Interviewer: An arginine stands out at this site, its positive charge right beside a patch of greasy side chains. The target is ribose-5-phosphate isomerase RpiA from Lactobacillales.

Target sequence: DVTNVDITVDGADEISTDFHGIKGGGGAHLIEKIVASNSKEIIWIVDDSKMVDKLGAFPLPLEVIKYGSQQVFNHLEEKGYKPTFRMDEAGGKYLTDEDNYIIDLHLGTIENPTALEAELNQMVGVVEHGLFLNMVTRVLVGSADGVQDIAIGRQYYSEGK

Starting minibinder: MPLMEIDFQVDEELNLHVLIFFYDEAVRKKFYKHKDEILNILAEIHEELQRRYREEERRRRRQ

Structure prediction before any mutation:
């Protein structure tokens, strides 16, 4: 368990120009979000390829419990979210450290991340998702020419919402 | 009880993961005096790690 983190430094799979993010390409987004939500400063360090206008080219991870996961998949498919179960190297379904499956959503472009977040948070069987909205406090973008340091100018409140 | 903790990890894709905890105000102040410099160093390390990861991925694809 982790609480009262002063500074967390992490990567991200995409960061939009209004500083929302997608994380979870490595399958750890539940833990990463728990840590971030308990952190006073959230710093993402990325290379410039992760900076995007709008989120969505990177598939959005959705962590689901095993029981009922096919029904969640079917619902997402009906919604047009183009789901795929994440597979491991052996050809079976990938398992998170919490023994859950990941369904990757191939959305292309997420026009309204806040609305999507609300929708996903209401689905029974969904544990967590890879949308990290309005959380990062500072982004460092690395390139061969140096580091661009972007302070977002907000203070994240992990306990007092 | 430590005065601070740093959990520093590099994963299999050579991404950095750092958690920092302060339990002593003097140590926290000293760190924050140099925070920008420390973060820039971490970003430089991240860039080098990602350069190596991309090179290793290219090598695997050729095989």

How do they meet?

Designer: The binder's second strand pairs with the target's strand from Asp6 to Val9, while its helix lies across the target's Ile43, Leu140 and that arginine, Arg138. All structures and binding outcomes here are computed predictions, not measurements.

Interviewer: The first round swaps a binder histidine that hydrogen-bonds to target Asp10: His17Lys.

Designer: By the model, binding is about as likely, so the starting design stays. Lysine forms salt bridges with target Asp10 and Glu32, but repulsion from target Lys23 may offset them.

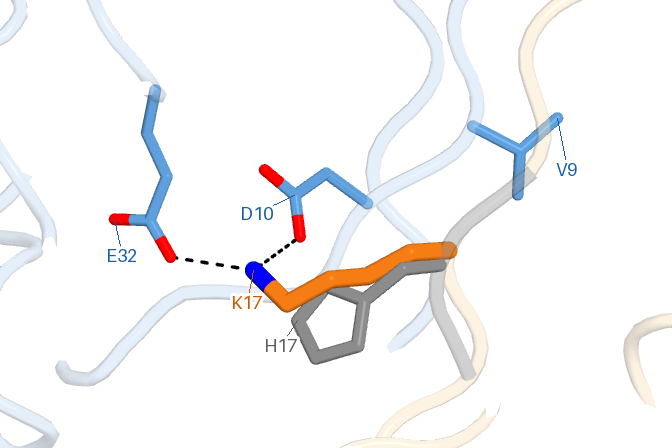
His17Lys near Asp10 and Glu32, with the old side chain gray, the new one orange and target residues blue. These views use one predicted model apiece and draw its polar contacts as dashes; the text counts only contacts that most of the models share.

Interviewer: Next come Phe21Tyr, Leu39Phe and Arg54Gln. On the target, Phe21 rests on Val5, Leu39 on Ile43, Arg138 and Leu140, and Arg54 pairs with Asp47.

Designer: This variant is less likely to bind, the model says. Both new rings keep the old contacts, and Phe39 also reaches target Ile7. Gln54 loses the salt bridge, a plausible but unisolated cause.

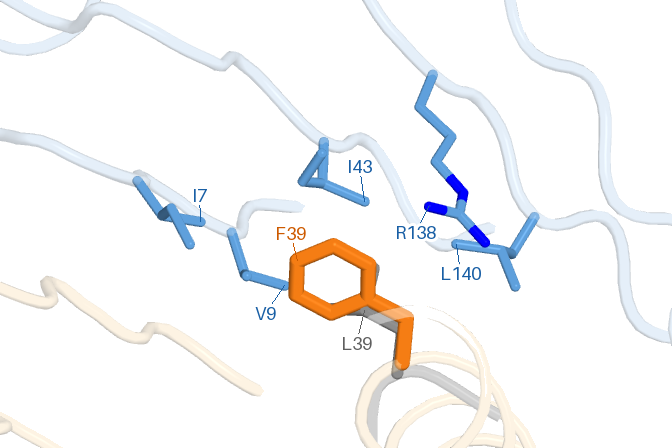
Leu39Phe among target Ile7, Ile43, Arg138 and Leu140.

Interviewer: What about Gln50Asn, where the glutamine grazes target Asp47?

Designer: The model finds it more likely to bind, making it the best design so far. Asn50 also just grazes Asp47, so its own contacts don't explain the gain. Elsewhere, binder Asn40 gains a hydrogen bond to target Asp149.

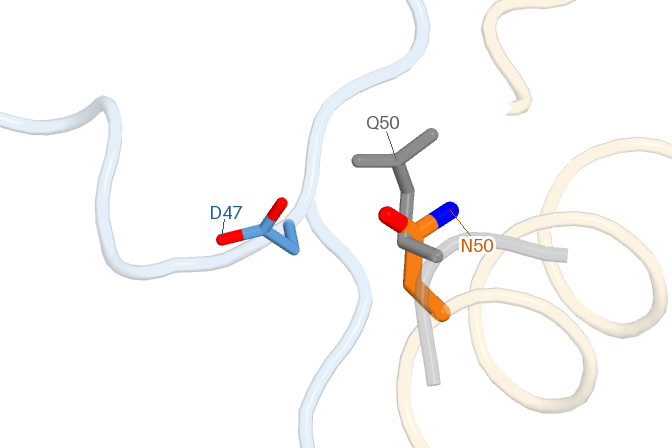
Gln50Asn beside target Asp47.

Interviewer: On that background, His17Lys joins Tyr32Arg and Asp36Pro. His17 bonds to target Asp10, Tyr32 touches target Ile7 and bonds to Glu41, and Asp36 pairs with Arg138.

Designer: Binding becomes less likely in the model. Lys17 pairs with target Glu32, but Arg32 finds no steady partner and Pro36 gives up the salt bridge. Proline may also distort the helix.

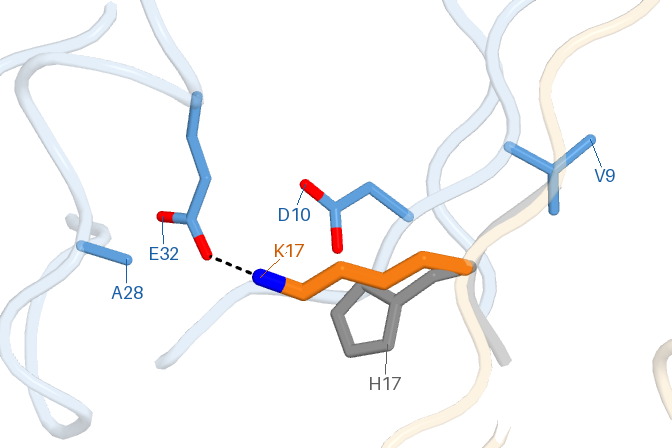
His17Lys near target Val9, Asp10 and Glu32.

Interviewer: Then Phe31Leu, Asn40Pro and Leu42Phe? Phe31 and Leu42 brush target Ile7 and Ile45 respectively, and Asn40 bonds to target Asp149.

Designer: Far less likely to bind, by the model. Leu31 loses contact, Pro40 trades the hydrogen bond for packing against target Leu140, and Phe42 makes only glancing contact. Binder Tyr32 also loses its hydrogen bond. A mid-helix proline is suspect, though any of these swaps could contribute.

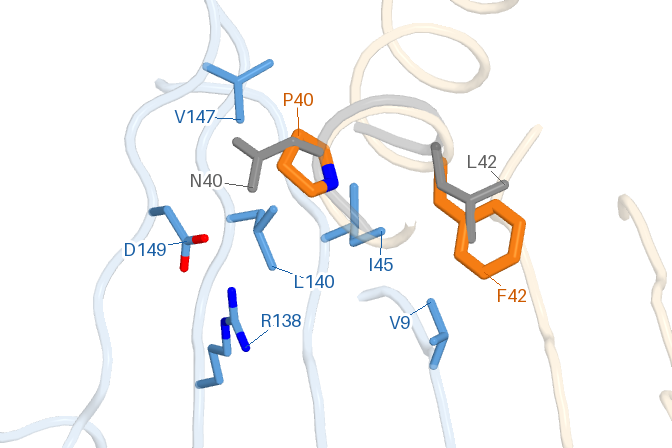
Asn40Pro and Leu42Phe near target Ile45, Leu140 and Asp149.

Interviewer: How about Phe21Leu, Phe22Ala and Glu47Ala? The rings lie on target Val5 and Asp6, and the glutamate on target Gly142 and Ser143.

Designer: The predicted chance of binding falls sharply, and the model cannot place the binder reliably. Removing neighboring rings may undermine the pairing strand.

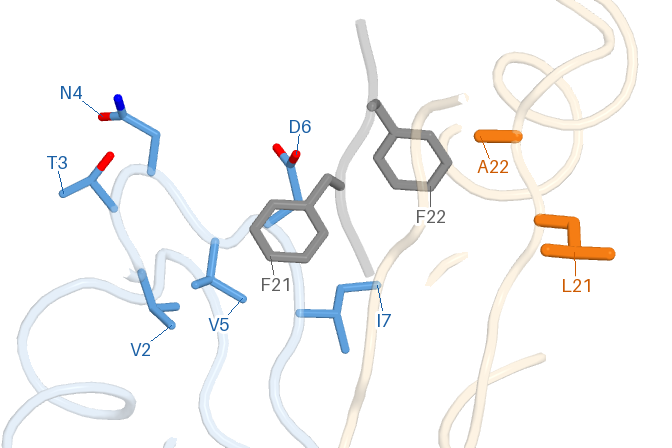
Phe21Leu and Phe22Ala, overlaid on the earlier pose near target Val5, Asp6 and Ile7.

Interviewer: Leu39Glu changes just the leucine nestled against target Ile43, Arg138 and Leu140.

Designer: The model rates it much less likely to bind. Glutamate gains a salt bridge with Arg138, but leaves Leu140 and approaches the like-charged target Glu41. This spot apparently needs a nonpolar side chain more than a partner for the arginine.

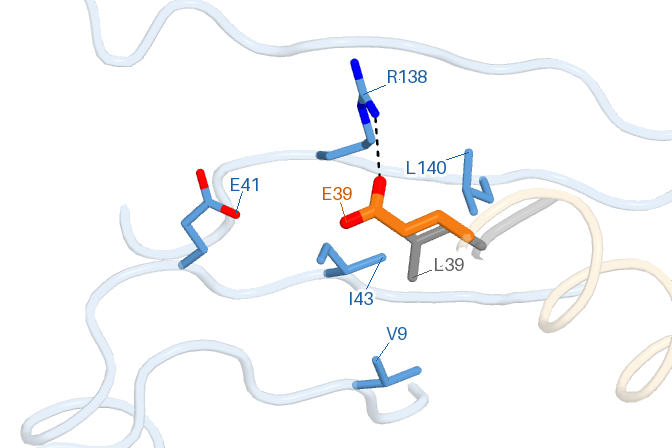
Leu39Glu among target Glu41, Ile43, Arg138 and Leu140.

Interviewer: Now Leu19Arg, Arg28Thr and Glu47Lys. Leu19 covers target Val5 and Thr8, Arg28 has no steady partner, and Glu47 meets target Gly142 and Ser143.

Designer: Predicted binding is essentially unchanged, so the swaps aren't kept. Arg19 pairs with target Asp10, bonds to Val9's backbone and touches Val35. Lys47 bonds to Ser143's backbone, while Thr28 stays unengaged. The gains may just balance lost packing, including binder Leu39's against Leu140.

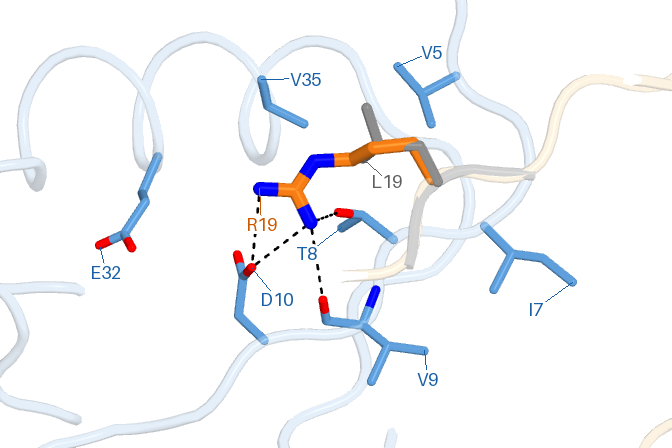
Leu19Arg near target Val5, Val9, Asp10 and Val35.

Interviewer: And Phe31Lys alone, where the ring only skims target Ile7?

Designer: It is far less likely to bind, by the model, with no dependable placement. So light a contact hardly explains that. The ring may support the binder's own fold, which a charged lysine would do poorly.

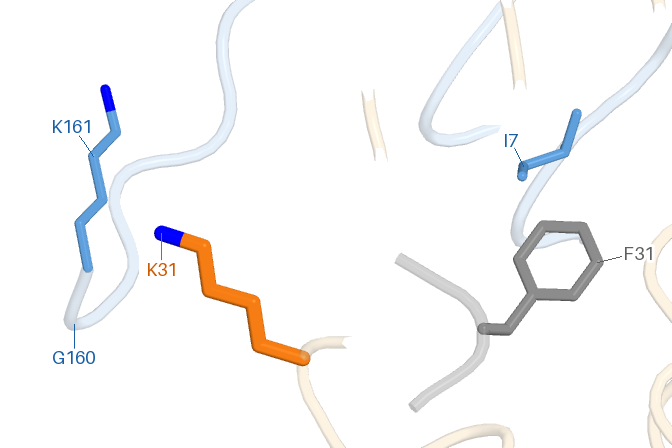
Phe31Lys, overlaid on the earlier pose near target Ile7.

Interviewer: This round combines His17Lys, Asn40Arg and Glu47Lys. The old residues meet target Asp10, Asp149, and Gly142 with Ser143, respectively.

Designer: Binding is more likely, by the model, and this becomes the best design so far, with Asn50 retained. Lys17 bridges to target Asp10 and Glu32, while Arg40 and Lys47 bond to the backbone of target Val147 and Ser143. Long, positive side chains plausibly suit those acids and backbone oxygens. Both lysines appear in earlier neutral rounds, which points toward Arg40 or the combination without proving either.

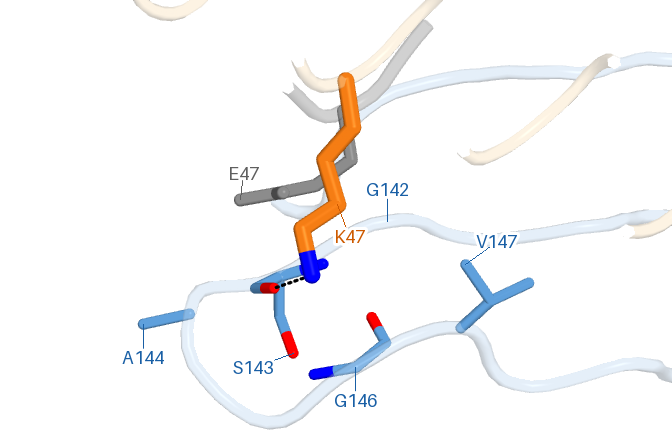
Glu47Lys beside target Gly142, Ser143 and Ala144.

Interviewer: From there, Glu13Tyr, Leu16Phe and Arg40Asp? Glu13 sits near the like-charged target Asp13, Leu16 brushes target Val9 through Gly11, and Arg40 bonds to Val147.

Designer: The model makes binding much less likely and settles on no reliable arrangement. Aspartate cannot donate arginine's hydrogen bond and might repel target Asp149, but the added rings could also be responsible.

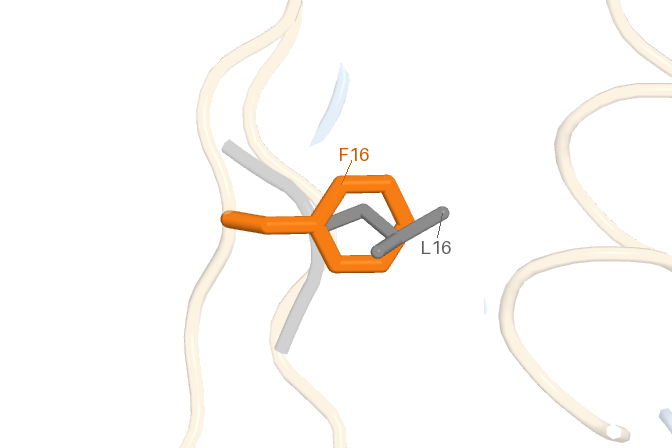
Leu16Phe, overlaid on the earlier pose.

Interviewer: What about Leu16Phe with Phe22Leu and Leu39Met? Leu16 lightly meets the target around Asp10, Phe22 holds Asp6, and Leu39 sits in the Ile43 patch.

Designer: Again, far less likely to bind in the model. The binder docks differently, with Phe16 against target Asp6 and neither Leu22 nor Met39 in steady contact. All three remain hydrophobic, so shape probably matters too.

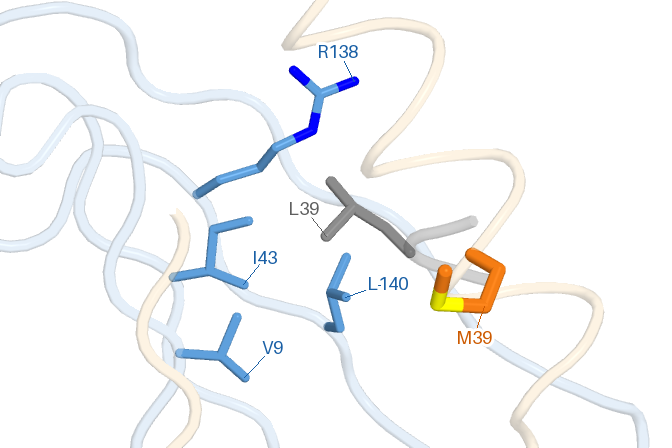
Leu39Met with target Ile43, Arg138 and Leu140.

Interviewer: Next are Gln9Gly, Phe21Asn and His46Asn. Gln9 has no steady target contact, Phe21 covers target Val5, and His46 lies against target Ile45 and Val46.

Designer: That leaves it less likely to bind, by the model. Asn21 exchanges Val5 packing for a hydrogen bond to Asp6's backbone, and Asn46 keeps only Ile45. Reduced packing may be the cost, or Gly9, still unengaged, may loosen the binder's first strand.

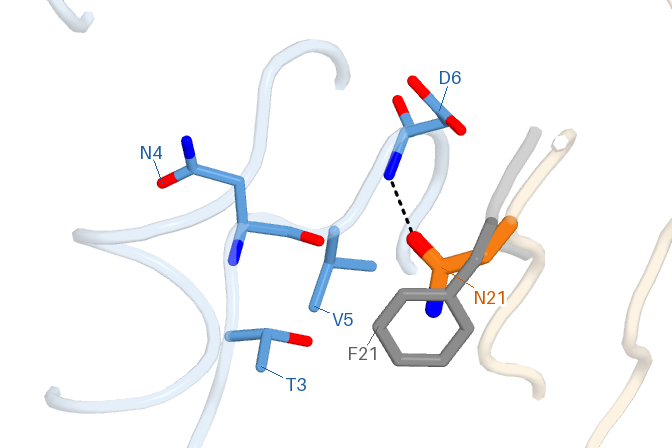
Phe21Asn near target Val5 and Asp6.

Interviewer: And Leu16Ala, Tyr32Leu and Arg54Lys? Leu16 grazes the target near Asp10, Tyr32 engages Ile7 and Glu41, and Arg54 pairs with Asp47.

Designer: The modelled likelihood of binding drops steeply, with no trustworthy placement. Leucine cannot make tyrosine's hydrogen bond, and alanine may leave a cavity, but these effects can't be separated.

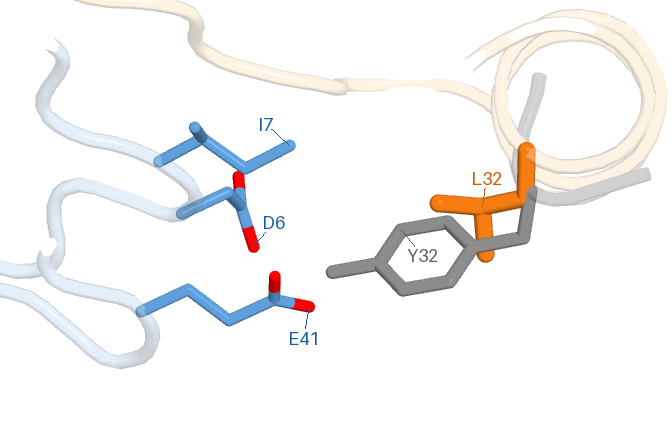
Tyr32Leu near target Asp6, Ile7 and Glu41.

Interviewer: Then Lys17Ser, Ile20Phe and Asn50Phe. Lys17 bridges to target Asp10 and Glu32, Ile20 pairs with the target strand and touches Ile7, and Asn50 skims Asp47.

Designer: It is about equally likely to bind, by the model, so the best design so far stands. Ser17 loses the salt bridges. Phe20 preserves the backbone pairing and Ile7 contact, and Phe50 lies against target Asp47 and Lys50. Added packing may compensate.

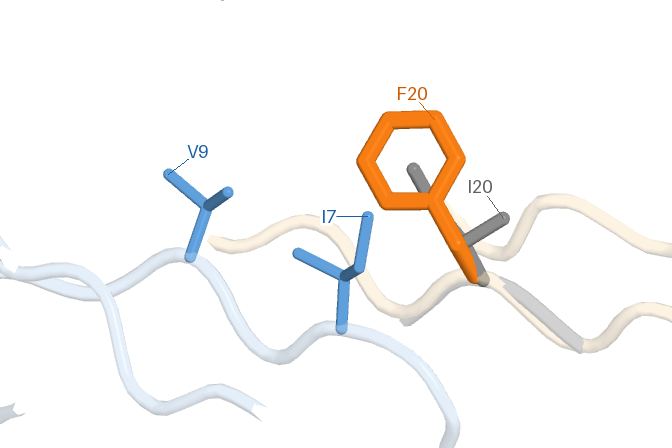
Ile20Phe beside target Ile7 and Val9.

Interviewer: What does Phe22Ala do alone? That residue rests on target Asp6 and bonds to it through its backbone.

Designer: By the model, it makes binding far less likely. The binder shifts, Ala22 loses steady contact, and binder Tyr32 and Leu39 lose some packing. Alanine offers the same backbone groups, so the ring probably holds this region in position. That fits the earlier leucine and alanine variants too.

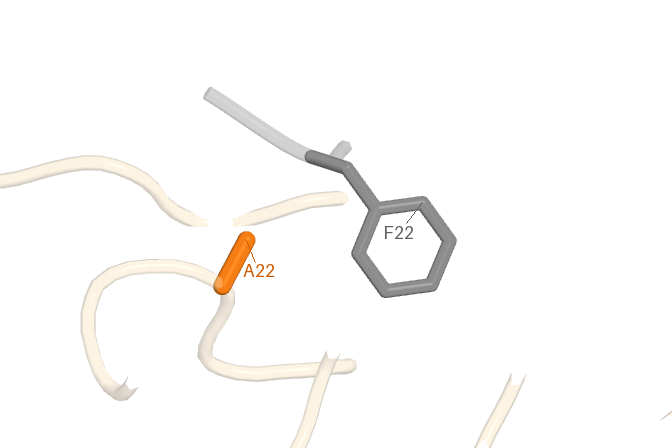
Phe22Ala, with the old binder overlaid on the new pose.

Interviewer: How about Tyr32Phe, Leu42Val and Asn50His? Tyr32 engages target Ile7 and Glu41, while Leu42 and Asn50 brush target Ile45 and Asp47.

Designer: Much less likely to bind, the model predicts. Phe32 keeps its packing but lacks the hydroxyl that bonds to Glu41. Val42 still brushes Ile45, and His50 gains a hydrogen bond to Asp47. The missing hydroxyl is a reasonable suspect, as is valine's poor fit in helices.

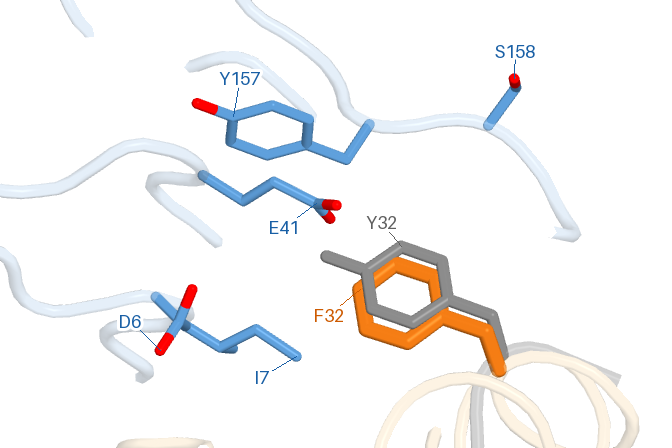
Tyr32Phe near target Ile7 and Glu41.

Interviewer: Which design comes out best overall?

Designer: The one carrying His17Lys, Asn40Arg, Glu47Lys and Gln50Asn. The model is confident in its interface and finds it more likely to bind than the start.

Final sequence: MPLMEIDFQVDEELNLKVLIFFYDEAVRKKFYKHKDEILRILAEIHKELNRRYREEERRRRRQ

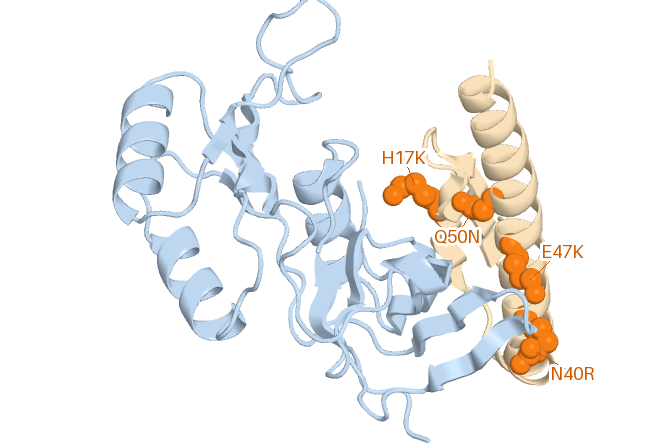
The final complex, with the target pale blue, the binder pale orange and changed side chains as orange spheres.

Interviewer: So what does this target want from a binder?

Designer: The predictions favor a strand whose positions 18, 20 and 22 pair with the target's Asp6 to Val9 stretch, supported by aromatic rings at binder positions 22 and 31, with leucine at 39 against target Ile43 and Leu140. Single swaps support those three side chains.

Grouped swaps suggest, less firmly, keeping binder Phe21 on target Val5, Tyr32 bonded to Glu41, Asp36 paired with Arg138, and Arg54 with Asp47. Positive side chains at binder positions 17, 40 and 47 are favored together, and asparagine is favored over glutamine at 50, although 17, 20 and 50 seem fairly tolerant.

The predictions argue against shrinking Phe22, putting charge at 31 or 39, and probably prolines in the helix. A new salt bridge does not appear to repay lost nonpolar packing at the center of this site.